# Tuning a minibinder against an Asgard RNase III domain-containing protein

The target is an RNase III domain-containing protein from the Asgard group.

Target sequence, possibly one domain of the protein: MNLLKSVKKKSNKRGWSLLDASFINTLKFEEIFSSNDFAKFGDSVVNFIYNAAIFEAQTKLQGIKVWDSCLAEACKKSPLRSYIGSRKNKGELGDAVEAFIGYIYLTHKFPLNQMIDILAKYLKHRSGHDEKNEQELCSAAFIHLVNHLCDKLGIVDKLM

Starting minibinder: HYPPLSRRDRRALRRIRRIFRRFRRAVRNGASLDDRRRYFRRLLSLLENNRDAFFRAFLALDDDDDDDADADFDDIFAALSAAAYDDQ

Computed backbone of the complex, before any changes:
Amino acid sequence: MNLLKSVKKKSNKRGWSLLDASFINTLKFEEIFSSNDFAKFGDSVVNFIYNAAIFEAQTKLQGIKVWDSCLAEACKKSPLRSYIGSRKNKGELGDAVEAFIGYIYLTHKFPLNQMIDILAKYLKHRSGHDEKNEQELCSAAFIHLVNHLCDKLGIVDKLM
Amino acid sequence: HYPPLSRRDRRALRRIRRIFRRFRRAVRNGASLDDRRRYFRRLLSLLENNRDAFFRAFLALDDDDDDDADADFDDIFAALSAAAYDDQ
């Protein structure tokens, strides 16, 4: 009780203190979607696992930044959407996926290499020459990954 | 402002940066695919085993006692640093 109050008080401006993974495990699941630090960290994790997945699928080394629209679609087509307020733009929906994946990596909820392998299955036929095709494959890959993670962790549609 | 990184954290980050630089150099120099994959797998292992240090480094990006001036690569570590704190 007192620890939780202290943590929320510390997080007023900068968000939660995220220096200790056990401390992060005291967070309520829904609170991670409000944390700018999780979304910013998650952005880097998302970009890394996507480019790592391209390397696994095609042996190509790239530095692609994942499209917000792809992540937003993954949010919309997963239970995560029900934990995010109404009337959110695609950037905010994408931030939710980034925060979720960052949290999963940071708290050991699912191995980094397995997230990469899941994405890679959808990227075997990536051409690299057709941006629309790449965005469609990217969306499909993240829809599958996010739903797999939700299923693994028992995250279902919020009732209310 | 965030607490400074511990000696253990900085050692972990130096190891991650060293392996990443070797991976990038192997790609640039046309090393065999097996060598590139070996460095890549080691990088994944270090990231998996040092999540806390990596996240703390993200929060404390002004510590530059490492050789991170190589601004022409797109590694996760450099991109994370630039995106998190230089864009206010």

Every structure and effect described here comes from a computer prediction, not a measurement.

## Helix 3 and the end of helix 2

The first mutant is R56I, in binder helix 3, where the arginine only grazes target D20. With this substitution, the complex is predicted to form less readily, so the starting design remains the parent. The isoleucine settles against target W16 and the binder shifts. Binder D62 gains a salt bridge to target K40, but binder R51 loses its hydrogen bond to the backbone of target L106, a loss that may outweigh the gains.

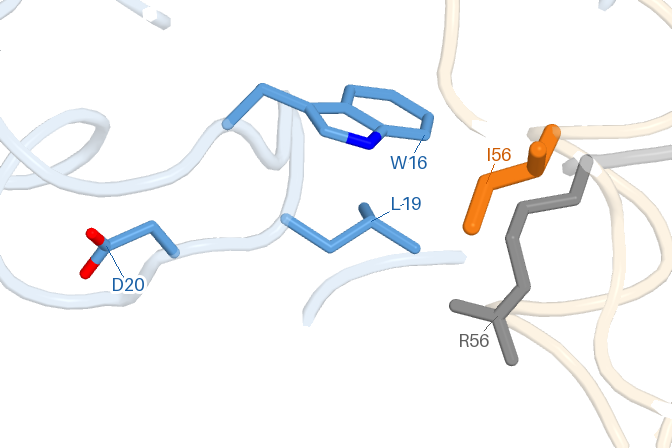
R56I near target W16, L19 and D20, with the old side chain in gray, the new one in orange and target residues in blue. Throughout, dashed lines are the polar contacts of just the one model drawn; the discussion ignores those that don't recur across predictions.

F55L replaces a helix 3 phenylalanine that rests on target F41 and L106. Predicted binding goes down sharply, and the binder no longer has a reliable placement. Leucine is still hydrophobic, so this patch probably needs the size or flat face of an aromatic ring.

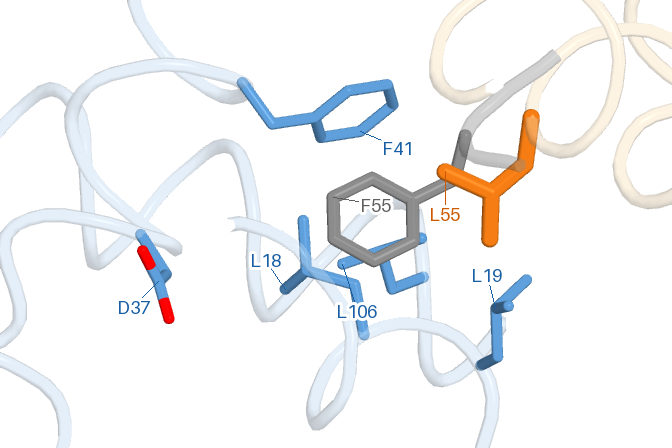
Binder F55L beside target L19, F41 and L106.

One turn earlier, R51P changes an arginine that lies against target Y105, L106 and H108, hydrogen bonding to H108 and the L106 backbone. The mutant is expected to bind far less tightly. No convincing pose emerges. Proline cannot make those side-chain bonds, and it may also distort the helix.

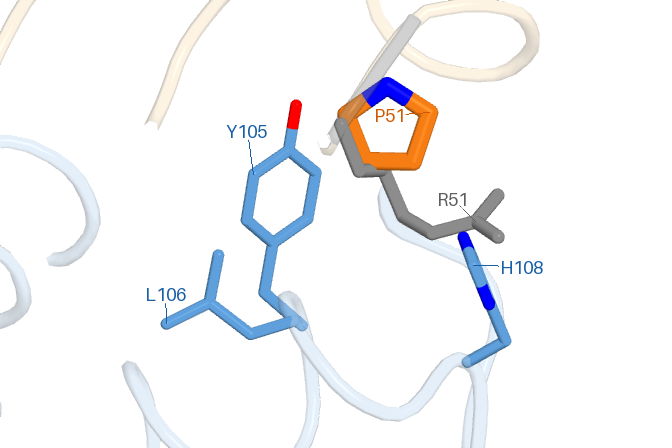
R51P with target Y105, L106 and H108.

R56Y puts a tyrosine in place of the binder arginine that brushes target D20. The modelled complex forms much less readily, and its geometry is uncertain. Both isoleucine and tyrosine remove a positive charge near an aspartate, which may matter, but so light a contact does not explain so large a drop.

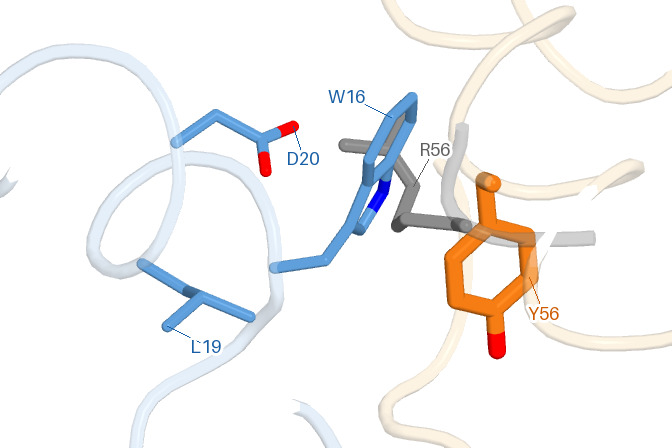
R56Y with target W16, L19 and D20.

In helix 2, L47V shortens a leucine that touches target F48 and L112 while its backbone hydrogen bonds to target Y105. Computed binding falls steeply, leaving no dependable pose. Valine has less reach and suits a helix less well, so it could disturb both the packing and the backbone bond.

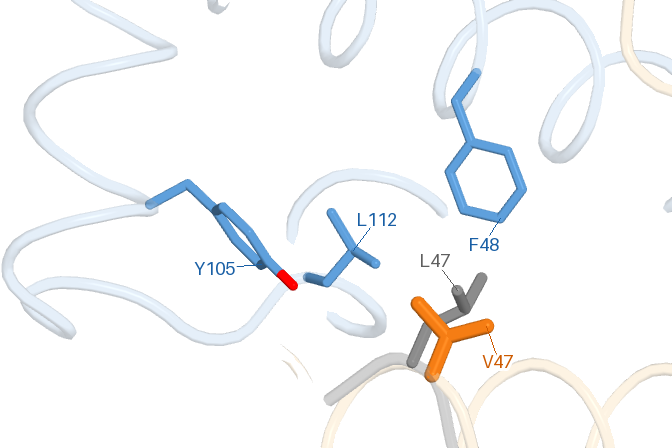
L47V among target F48, Y105 and L112.

## Facing target F48 and H108

I76Y, in binder helix 4, replaces an isoleucine that also leans on target F48. The prediction is a binder that holds less tightly. The tyrosine finds no lasting partner, and the pose moves. Binder L33, F40 and F77 pick up target F55, F48 and S44, respectively, while binder F23 leaves target L61 and binder F40 leaves target E56. Binder R51 again loses its bond to the target backbone. The larger ring seems not to fit the original arrangement.

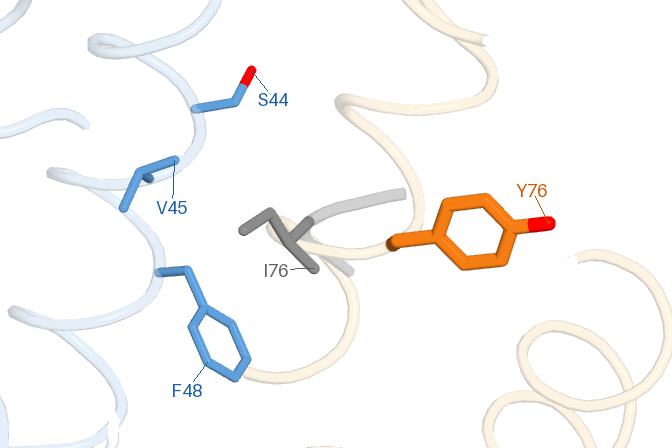
I76Y near target S44, V45 and F48.

R51Y places an aromatic ring where the binder's arginine meets target Y105, L106 and H108. The complex is expected to form far less readily, and the binder cannot be placed with confidence. Tyrosine can pack and hydrogen bond, but its single hydroxyl is probably no substitute for arginine's several donors on a flexible stem.

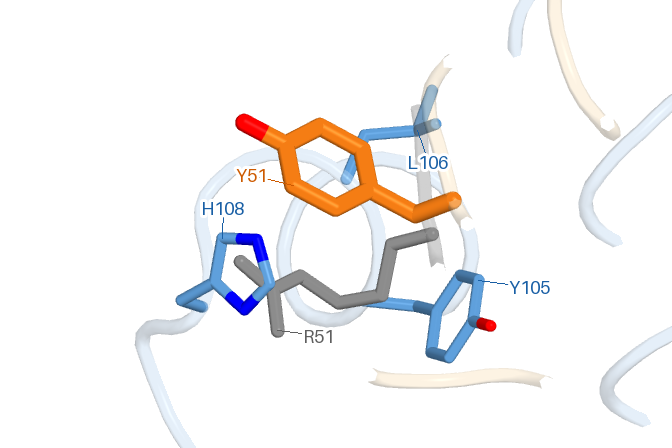
R51Y beside target Y105, L106 and H108.

## Helix 1 and target L61

V27I adds one carbon to a helix 1 valine that sits against L61, in a target loop. Predicted binding goes down. Although larger, the isoleucine only skims L61 in a shifted pose. Binder F77 gains target S44 and F48, but binder L47 lets go of target L112, and binder R51 loses its bond to the target backbone. The extra bulk may nudge the binder out of register.

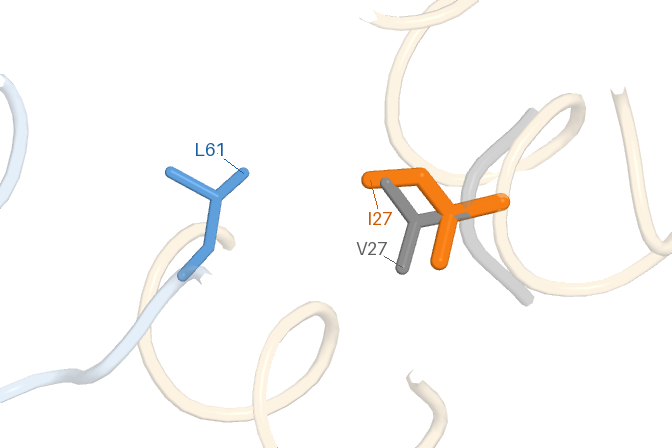
V27I next to target L61.

F23N changes the helix 1 phenylalanine that covers target F55 and L61. It is expected to leave the binder holding far less tightly. There is no trustworthy pose to inspect, but a small polar amide is likely a poor partner for two hydrophobic side chains.

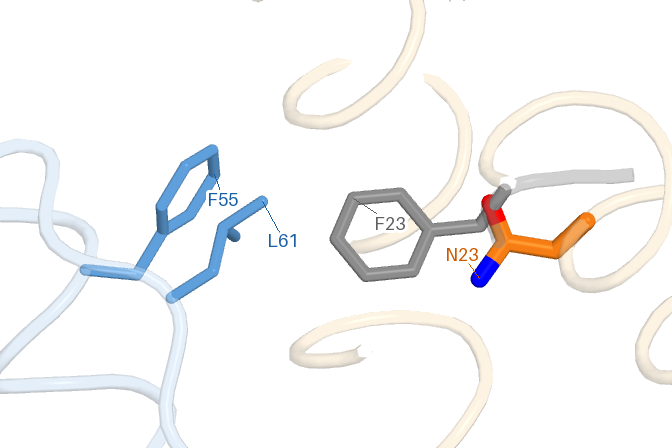
F23N with target F55 and L61.

## Charged side chains on helices 2 and 3

R51E reverses the charge of the binder residue that hydrogen bonds to target H108 and the L106 backbone. The modelled complex forms much less readily and has no well-defined pose. Glutamate cannot donate a hydrogen bond to a backbone carbonyl. Together with proline and tyrosine, it suggests that this site depends on arginine's combination of reach and donors.

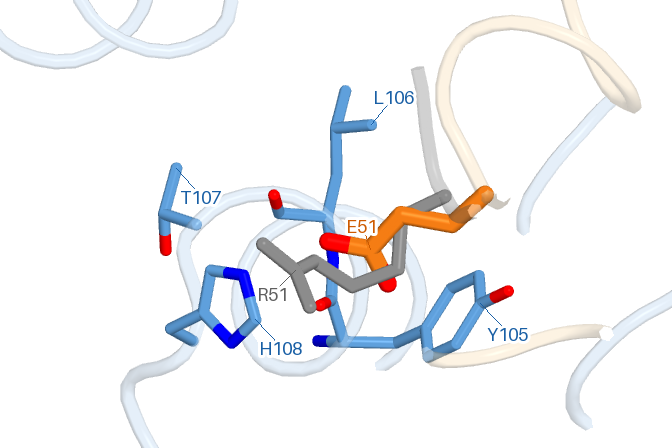
R51E laid onto the parent's pose, with target Y105, L106, T107 and H108.

R41N, in helix 2, replaces an arginine that forms a salt bridge with target E56. Predicted binding goes up, and this mutant becomes the parent. The asparagine makes no consistent contact with the target, while binder D62 gains a salt bridge to target K40. That bridge may help, but it also appears with R56I, so the contacts do not fully explain the gain. A salt bridge in a model, like the one removed here, is not necessarily worth keeping.

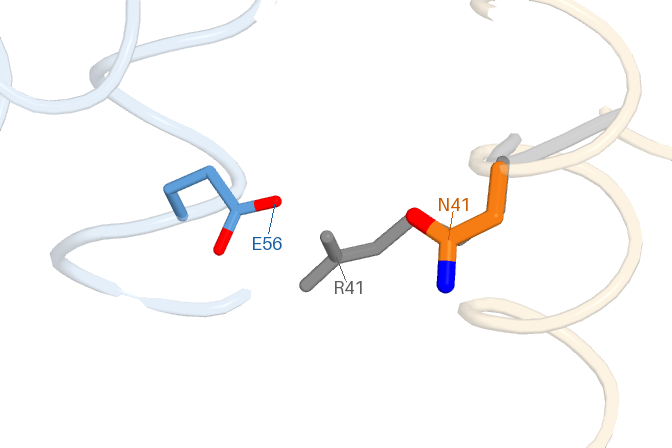
Binder R41N opposite target E56.

R51P now goes into the new parent, where the arginine still engages target Y105, L106 and H108. The mutant is predicted to bind far less tightly, again without a credible pose. Whatever R41N contributes, it apparently cannot make up for a proline here.

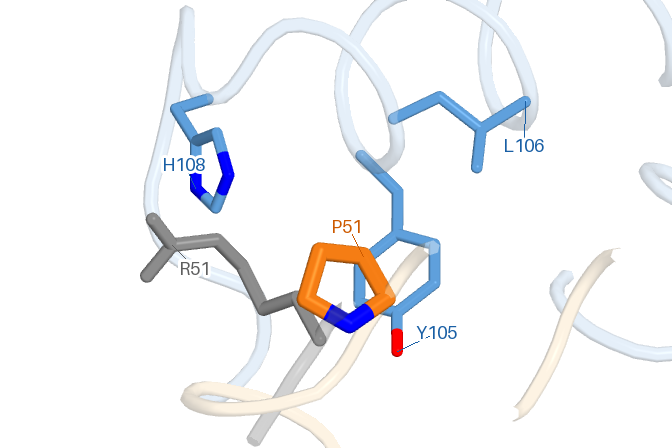
R51P alongside target Y105, L106 and H108.

## The N-terminal loop and helix 3

Y2L alters a tyrosine in the binder's N-terminal loop that touches target W16 and hydrogen bonds to target D37. The complex is expected to form about as readily, and the parent stays. Leucine keeps W16 and adds target K8, but the hydrogen bond goes, as does the contact between binder L59 and target D37. The new packing may roughly offset those losses.

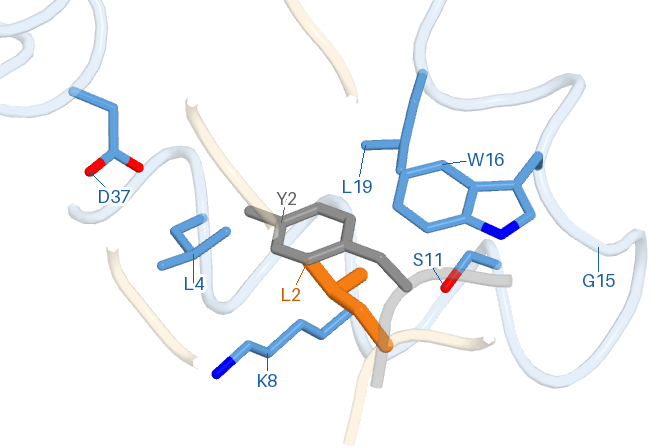
Y2L among target residues including K8, W16 and D37.

F58V trims a helix 3 phenylalanine that lies across target K40 and F41. Computed binding rises, and the substitution joins R41N in the parent. Valine touches the same two residues, while the pose shifts and binder L59 parts from target L19. A smaller side chain may let the helix seat more comfortably, though the contacts alone do not show why.

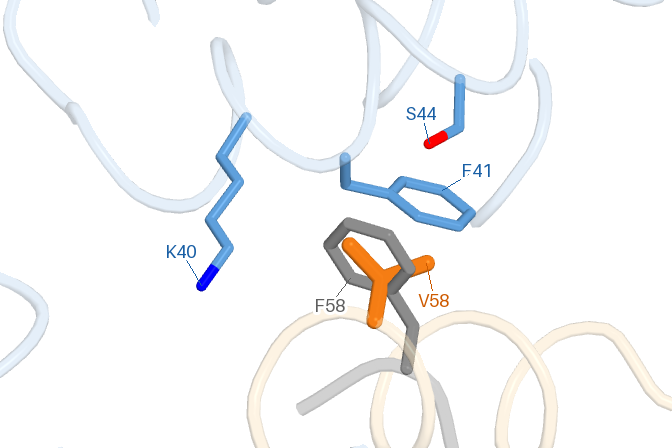
F58V with target K40, F41 and S44.

P3I replaces a binder loop proline that nestles against target G15 and W16, with a backbone hydrogen bond to W16. The binder is predicted to hold about as tightly, so the parent is kept. Isoleucine makes only glancing contact with target W16 and S17. As the pose moves, binder R24 reaches target L61, binder Y2 loses its bond to target D37, and binder A84 leaves target Q62. These loop contacts seem able to rearrange at little net cost.

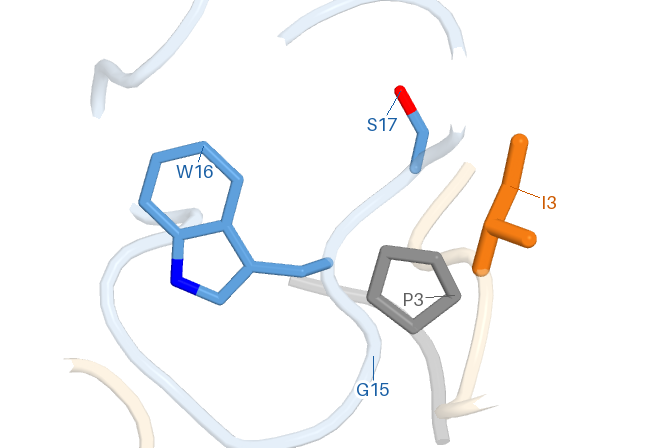
P3I with the parent laid onto the new pose, near target G15, W16 and S17.

## What this target wants from a binder

The best design carries R41N and F58V, and is predicted to bind far better than the start, with a confidently modelled interface.

Its sequence: HYPPLSRRDRRALRRIRRIFRRFRRAVRNGASLDDRRRYFNRLLSLLENNRDAFFRAVLALDDDDDDDADADFDDIFAALSAAAYDDQ

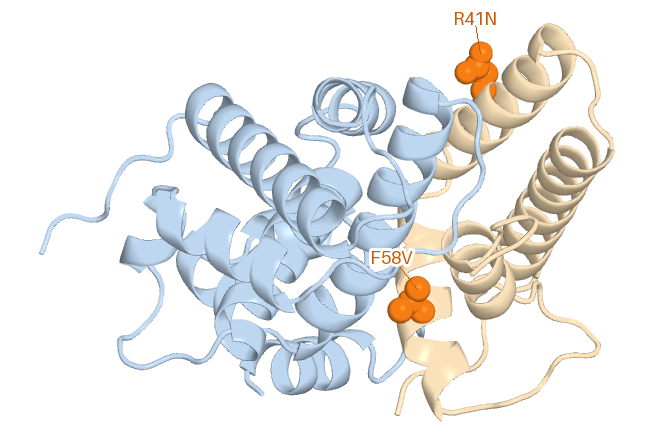
The whole final complex, with the target in pale blue, the binder in pale orange and side chains that differ from the start as orange spheres.

The predictions favor an arginine at binder position 51, hydrogen bonded to target H108 and the L106 backbone. Proline, tyrosine and glutamate all cost heavily there. The backbone bond also disappears with R56I, I76Y and V27I, so it is worth checking even after a distant substitution.

They also favor closely fitted hydrophobic side chains: binder F23 against target F55 and L61, binder L47 against target F48 and L112, and binder F55 against target F41 and L106. The smaller replacements tried at these sites sharply weaken predicted binding. Binder V27 and I76 fare better than the larger residues tried, and binder position 56 prefers arginine to isoleucine or tyrosine.

There is more freedom at binder positions 2 and 3, which tolerate leucine and isoleucine, respectively. At binder position 41, the predictions favor a neutral asparagine over a salt-bridging arginine, and at position 58, a compact valine over an aromatic ring against target K40 and F41.